# Side-chain requirements of a minibinder for a Thermomonosporaceae anti-sigma factor antagonist

The binder covered a surface of helices and neighboring loops on an anti-sigma factor antagonist from Thermomonosporaceae, possibly one domain of the full protein. This surface combined nonpolar side chains with arginines on the helices and acidic residues in the loops. All structures and binding effects described here were computed, and none was measured.

Target sequence: MAEVEVGDQMGEQLTVVTHTAGECVVLTLAGELDVTNAAEAEEAVRIAWQDPSAHLVFDLSRLAFMDSTGVRVLVRARRRATEHEGTIALAGLTPSVSRIIELTGLDRAFAIHATLDEALP

Starting binder, 74 residues: MKYFVDLEPIPLDDDEIIQILQVREYINGKRRLRFIYVERKEKKNKEDSFEEVEFNSLEEAIKEYERKKKELKQ

Predicted structure:
Amino acid sequence: MAEVEVGDQMGEQLTVVTHTAGECVVLTLAGELDVTNAAEAEEAVRIAWQDPSAHLVFDLSRLAFMDSTGVRVLVRARRRATEHEGTIALAGLTPSVSRIIELTGLDRAFAIHATLDEALP
Amino acid sequence: MKYFVDLEPIPLDDDEIIQILQVREYINGKRRLRFIYVERKEKKNKEDSFEEVEFNSLEEAIKEYERKKKELKQ
């Protein structure tokens, strides 16, 4: 049994910022990702990553909280990338997010980098 | 003061599901993941769905979490 604690937060909403970096699509997630806003995150992925054969990077360096619904968002994106010969990476895991990724075994399912710069080709 | 016990089935591949059982806490605008139990299982012939149960106390949420965890291990 493991406990994950997000730490001191101000009740931040999820912020999703998208941009391109070379040939890659970057989604930067900040704040808190849970059931109340997971649909927003999935929509942002859909809009920004219209060619799922492209490289997608989730910049999670400002994501202070994630629960099972956030895991679902990441896994669905990975499945889509796999189905279309694309690639996906995670960058900048916070301690709380890193814990969940390790517990689910997803640290072996994603390319994970310490920084966004390292996740870019 | 709210606590939630969630069971989230997440298909990973054609044959595998990640099941996440968790206790979430929402107090004074703060979100905290108090407990999490994760199992990876072979996908069965029946489709599981997200379940969420709300409680006003952590003690009651823990009782439901432990009950559900035992159920998953069977």

Each mutant was made from the running best, initially the starting binder, and compared with it.

## 1. R31P+D48E+Y65F

Binder R31 formed salt bridges with target E32 and D34 and lay against F65; binder D48 and Y65 made no lasting contact. Predicted affinity rose, and the mutant became the running best. P31 still rested on target D34 and F65, while the other new residues stayed clear. The salt bridges appeared dispensable, but the contacts did not explain the gain.

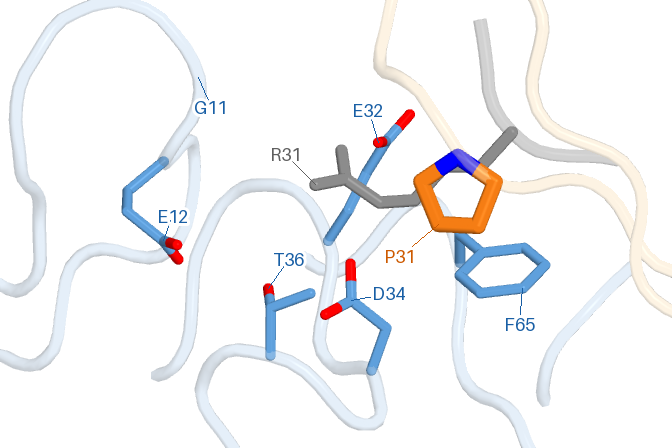
R31P near target E32, D34 and F65, with the old side chain gray, the new one orange and target residues blue. These views use one predicted model apiece and draw its polar contacts as dashes; the text counts only contacts that most of the models share.

## 2. I10V+I18S+I20K

Binder I10 lay against target V71, R72 and V75, I18 against L106, and I20 against S68, V71 and T104. Computed binding went down sharply. No reliable placement emerged, probably because the substitutions shrank the nonpolar core and put a charge into it.

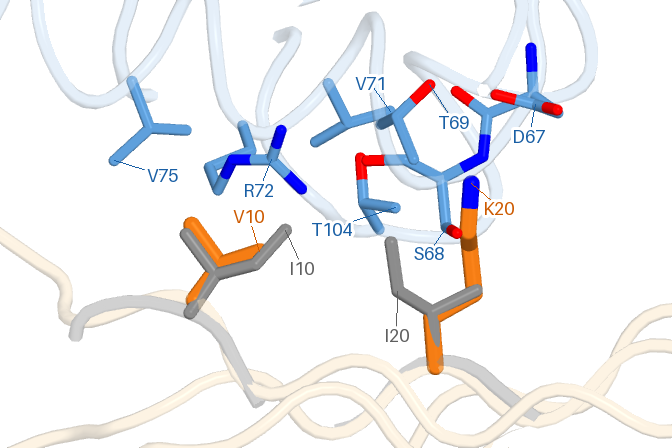
I10V and I20K, overlaid on the earlier pose, near target S68, V71, V75 and T104.

## 3. E8Y+R24I+L33A

Binder E8 paired with target R72 and touched S68, R24 grazed V35 and D67, and L33 rested on F65. The combination was computed to be strongly unfavorable. The binder found no dependable pose, plausibly from losing both a salt bridge and nonpolar cover.

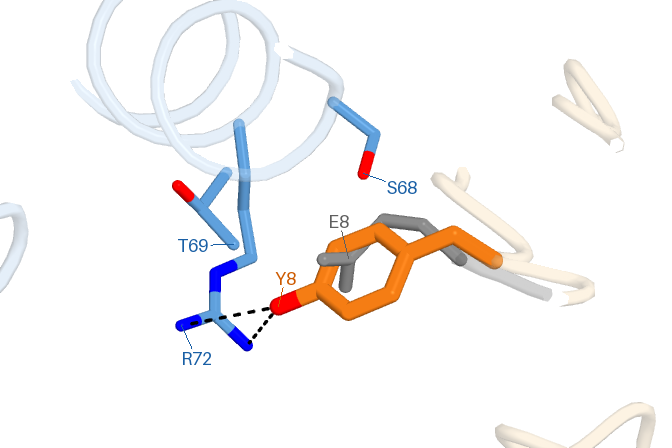
E8Y beside target S68, T69 and R72.

## 4. P9G+Q19N

Neither binder P9 nor Q19 touched the target consistently. Computed binding went up, and both substitutions were carried forward. The new residues also made no contact, but binder L12 now reached target L106, and binder E48 reached R72 and R76. The benefit may have been indirect, through a small adjustment of the strands.

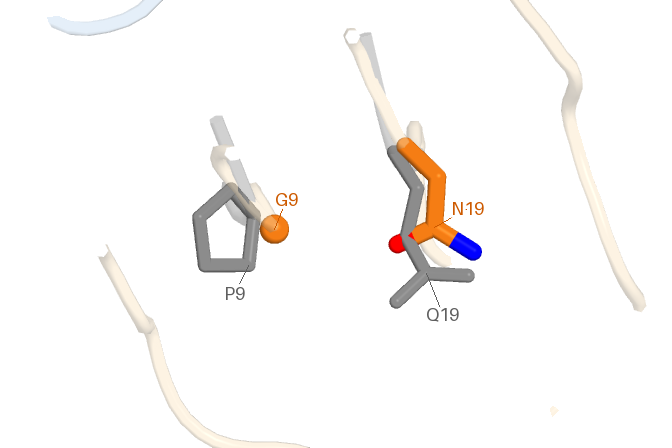
P9G and Q19N, with no target residue close enough to draw.

## 5. I20N+R40Q

Binder I20 contacted target S68 and V71, and R40 hydrogen-bonded to the backbone of T104 and G105. Predicted affinity fell steeply. Both replacements only brushed the target, the pose shifted, and binder Q22 lost its bond to the target S68 backbone. Asparagine probably suited the nonpolar site poorly, and glutamine lacked arginine's reach.

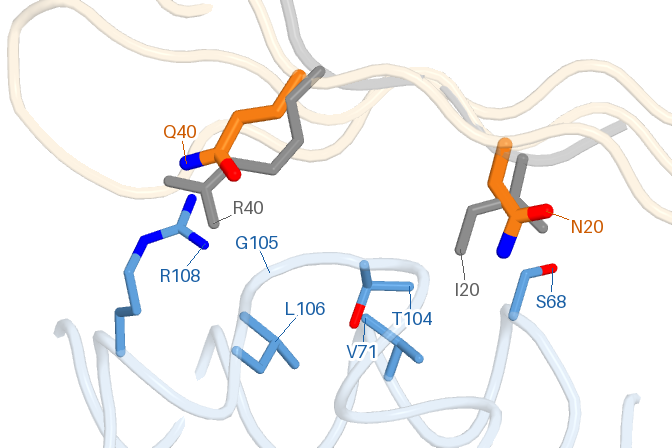
R40Q and I20N near target S68, V71, T104 and G105.

## 6. L12K+I20S

Binder L12 lay against target R78 and L106, and I20 against S68 and V71. The pair was computed to be highly unfavorable. Binder K12 brought a positive charge near target R78, S20 scarcely reached S68, and the pose moved. Repulsion and an underfilled core were both plausible causes.

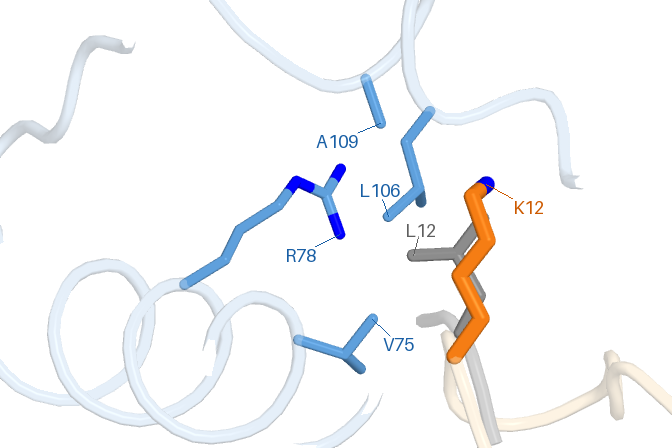
L12K near target V75, R78 and L106.

## 7. Y26M+P31Y+L33H

Binder Y26 grazed target V35, P31 contacted D34, V35 and T36, and L33 met F65. Computed binding went far down. Binder M26 made no steady contact, Y31 lost target D34, and H33 touched F65 and D67. Bulkier or more polar rings may have fitted these loops less closely.

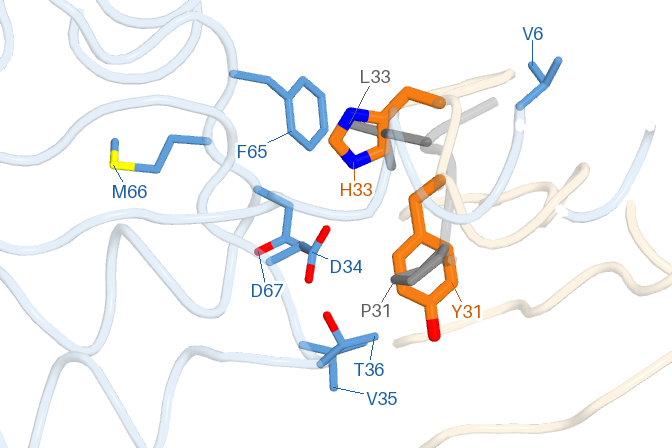
P31Y and L33H near target D34, V35, T36, F65 and D67.

## 8. I10W+K30N+L33V

Binder I10 spanned target V71, R72 and V75, while K30 touched G11 and L33 touched F65. A large fall in predicted affinity followed. Binder N30 hydrogen-bonded to target Q13 and V33 retained F65, but W10 kept only R72. Binder E8 lost its salt bridge, suggesting that tryptophan fitted poorly and disturbed this neighbor.

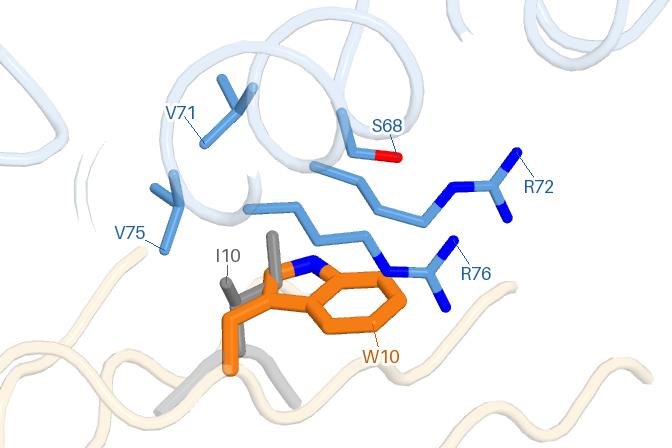
W10 from the I10W substitution, near target V71, R72 and V75.

## 9. D13H+I18V+R24K

Binder D13 formed a salt bridge with target R78, I18 covered T104 and L106, and R24 touched V35 and paired with D67. Predicted affinity fell. Both salt bridges disappeared, binder V18 no longer reached target L106, and binder R40 lost its backbone bonds. These losses probably added up.

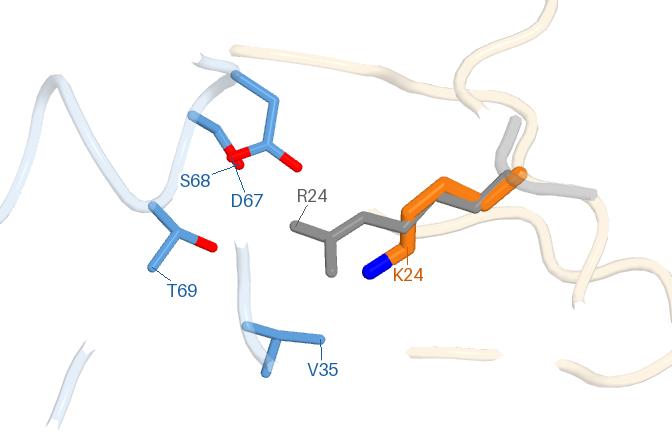
R24K near target V35 and D67.

## 10. I20V+R32E+Y37M

Binder I20 contacted target S68 and V71, R32 skimmed V6 and Q9, and Y37 lay against M1. The set was computed to be very unfavorable, and no trustworthy pose was obtained. Valine may have been too small for the core, although the charge reversal at binder position 32 could also have been responsible.

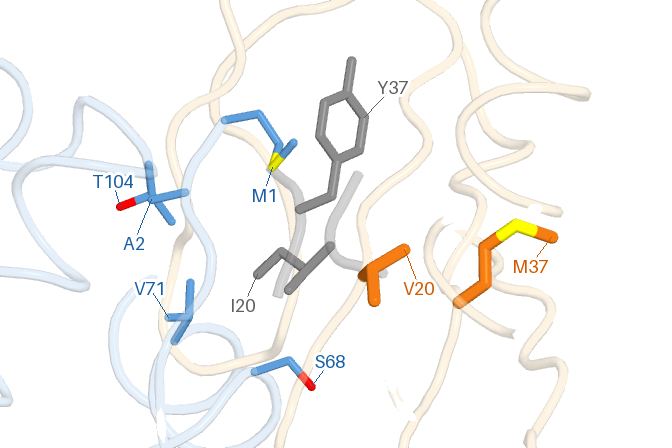
I20V and Y37M, overlaid on the earlier pose, near target M1, S68 and V71.

## 11. E8D+R32V+E48D

Binder E8 hydrogen-bonded to target S68 and paired with R72, R32 grazed V6 and Q9, and E48 touched R72 and paired with R76. Computed binding went down greatly. The complex was too uncertain to assign contacts. Both acids kept their charge, so shorter reach at binder position 8 or the loss of binder R32 may have mattered.

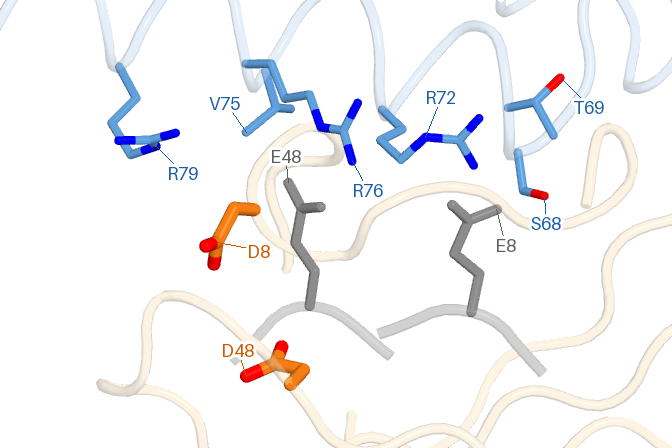
E8D and E48D, overlaid on the earlier pose, near target S68, R72 and R76.

## 12. R24Y+R40D

Binder R24 touched target V35 and paired with D67, while R40 bonded to the T104 and G105 backbone. These substitutions were computed to be unfavorable. Binder Y24 hydrogen-bonded to target D67, but D40 made no stable contact. Aspartate cannot donate hydrogen bonds to backbone carbonyls, which probably contributed.

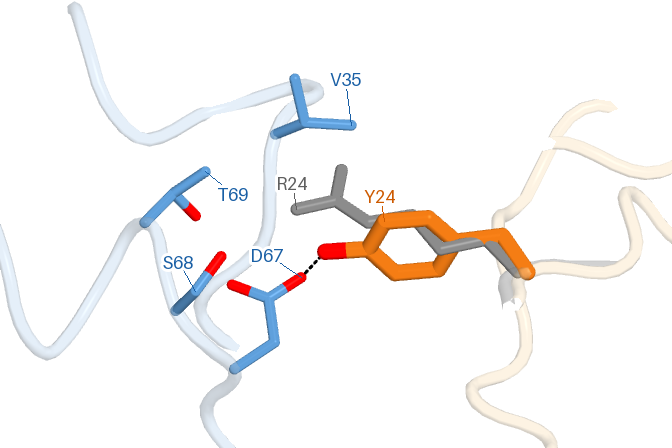
R24Y beside target V35 and D67.

## 13. K30R+F35E+E48D

Binder K30 touched target G11, F35 grazed V4, and E48 contacted R72 and paired with R76. Predicted affinity rose, making this mutant the running best. Binder R30 lay against target E12, E35 made no lasting contact, and D48 formed salt bridges with R76 and R79. Better charge matching was a plausible reason, though no substitution was isolated and E48D had also appeared in mutant 11.

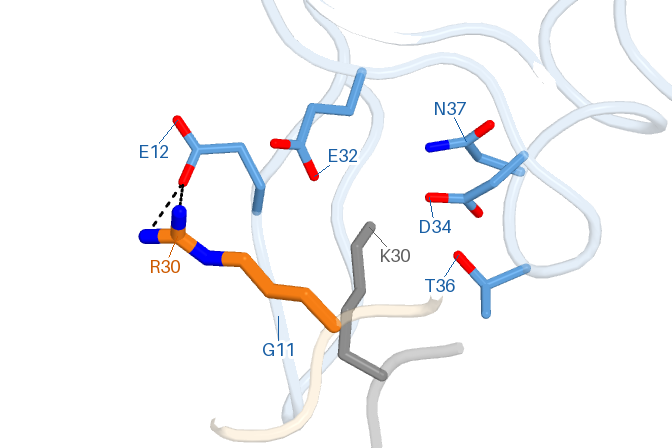
K30R near target G11, E12 and E32.

## 14. R24M+R30E

Binder R24 rested on target V35, and R30 on E12. Computed binding went down. Binder M24 settled against target F65 and D67, whereas E30 sat near target E32, which lost its salt bridge with binder R32. The acidic loops probably repelled the added glutamate.

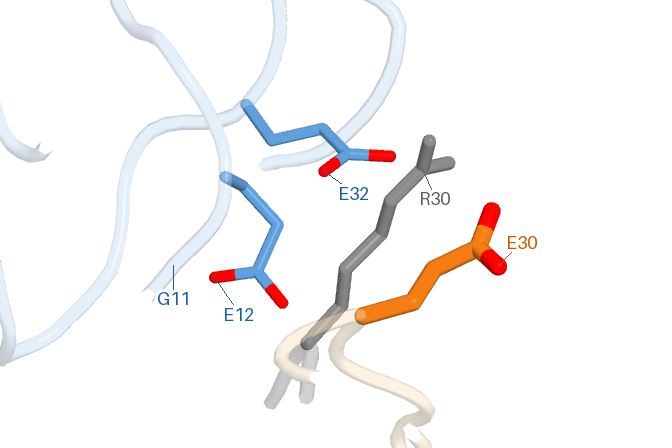
R30E near target E12 and E32.

## 15. Y26R+G29K+P31I

Binder Y26 lightly touched target V35 and T36, G29 grazed M10, and P31 contacted D34 and T36. The result was a fall in predicted affinity. Binder I31 added target F65 to its contacts, but R26 and K29 made none. Replacing glycine and proline may have altered the binder's turn; the contacts did not settle the cause.

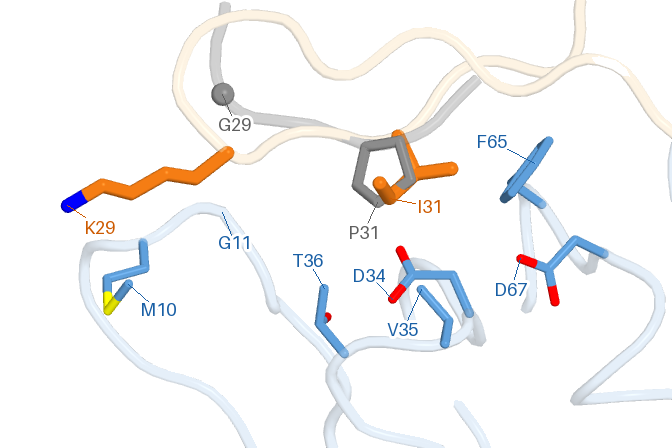
P31I and G29K near target M10, D34, T36 and F65.

## 16. Q22M+P31D+R40Q

Binder Q22 hydrogen-bonded to the side chain and backbone of target S68, P31 met D34 and T36, and R40 bound the T104 and G105 backbone. The mutant was computed to be markedly unfavorable. In a different pose, binder M22 merely rested on target S68, D31 bonded to S68 and the like-charged D67, and Q40 bonded to R108. Losing the original hydrogen bonds probably freed the binder to move.

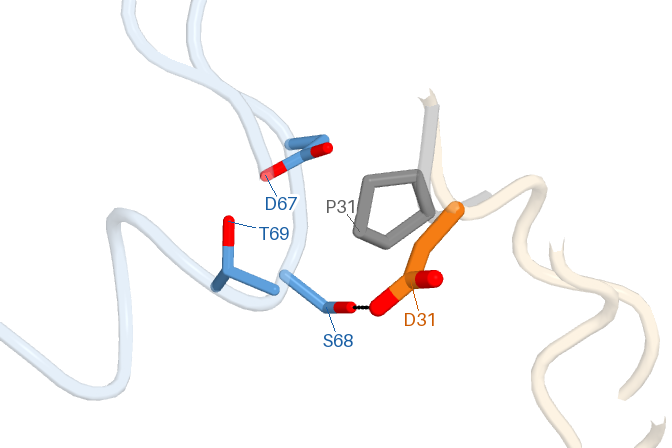
P31D near target D67, S68 and T69, with the old binder overlaid on the new pose.

## 17. E8Q+Y26H+F50L

Binder E8 bonded to target S68 and R72, Y26 brushed V35 and T36, and F50 lay against V35. Predicted affinity fell sharply. Binder Q8 still touched both partners but lost the hydrogen bond and salt bridge; H26 only grazed target V35, and L50 lost it. The missing charge was a likely contributor, alongside reduced cover of V35.

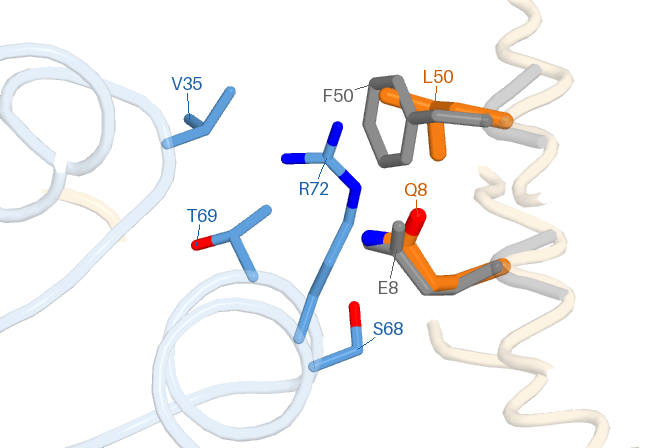
E8Q and F50L near target V35, S68 and R72.

## 18. I20S+R40S+D48E

Binder I20 contacted target S68, V71 and T104, R40 bonded to the T104 and G105 backbone, and D48 paired with R76 and R79. Computed binding went down by a wide margin. Binder E48 kept both salt bridges, pointing toward the serines. Binder S20 hydrogen-bonded to target S68 but left V71 uncovered, and S40 hardly reached T104.

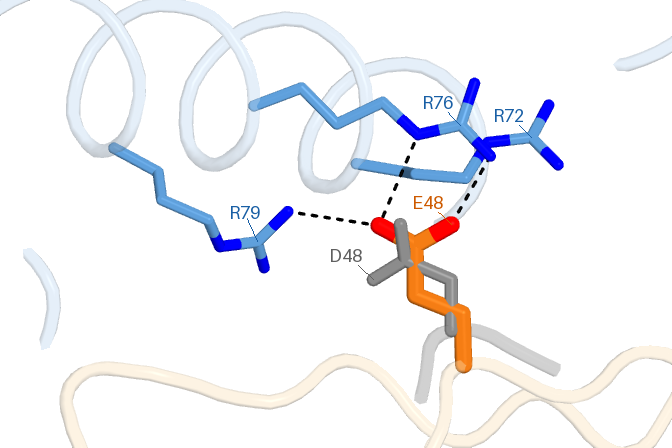
D48E near target R72, R76 and R79.

## 19. E8S+Q22V

Binder E8 and Q22 both hydrogen-bonded to target S68, and E8 also paired with R72. The pair was computed to be unfavorable. Binder S8 kept the hydrogen bond without the salt bridge, and V22 lost contact. The polar network around target S68 was probably weakened.

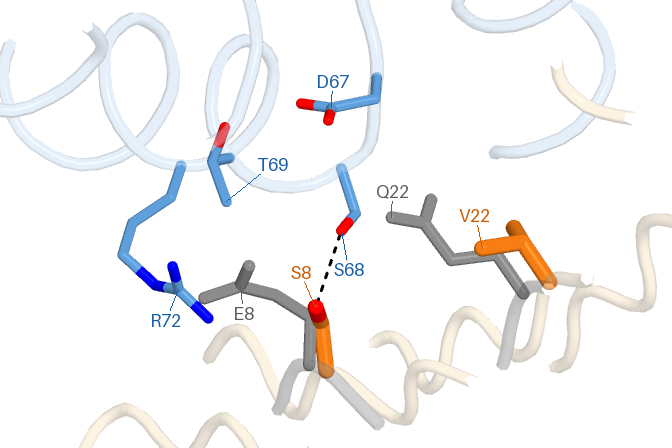
E8S and Q22V near target S68 and R72.

## What the predictions favored

Mutant 13 was the best overall, with a confidently modelled interface and far higher predicted affinity than the starting binder. It carried P9G+Q19N+K30R+R31P+F35E+Y65F, position 48 having returned to aspartate.

Final binder: MKYFVDLEGIPLDDDEIINILQVREYINGRPRLREIYVERKEKKNKEDSFEEVEFNSLEEAIKEFERKKKELKQ

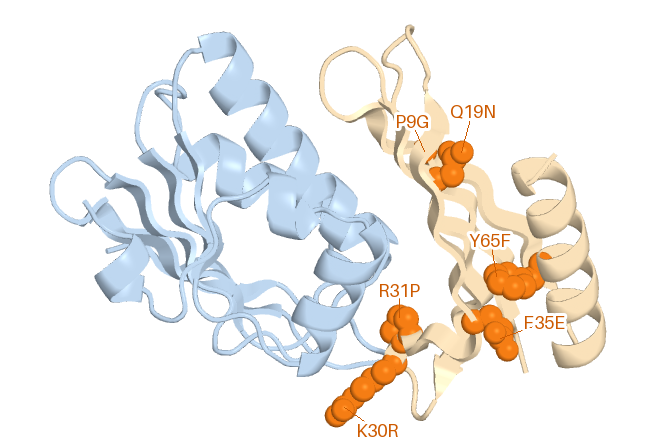
The final complex, with the target pale blue, the binder pale orange and side chains that differ from the start as orange spheres.

Because substitutions came in groups, preferences at single positions remained inferences. The predictions favored a nonpolar core, with binder I10, I18 and I20 covering target V71, V75, T104 and L106, and binder L33 against target F65. Binder L12, I36 and V38 extended this cover over target I100, L103, T104 and L106. Every mutant that replaced binder I20 had much lower predicted affinity.

Around the core, the favored binder had E8 for target S68 and R72, Q22 for S68, and R40 for the T104 and G105 backbone. Acids at binder positions 13 and 48 matched target R78, R76 and R79, while binder R30, P31 and R32 suited the acidic loops. The predictions argued against smaller, polar or oversized residues in the core, shortened or neutralized partners for the polar anchors, and like charges beside target R78 or E32.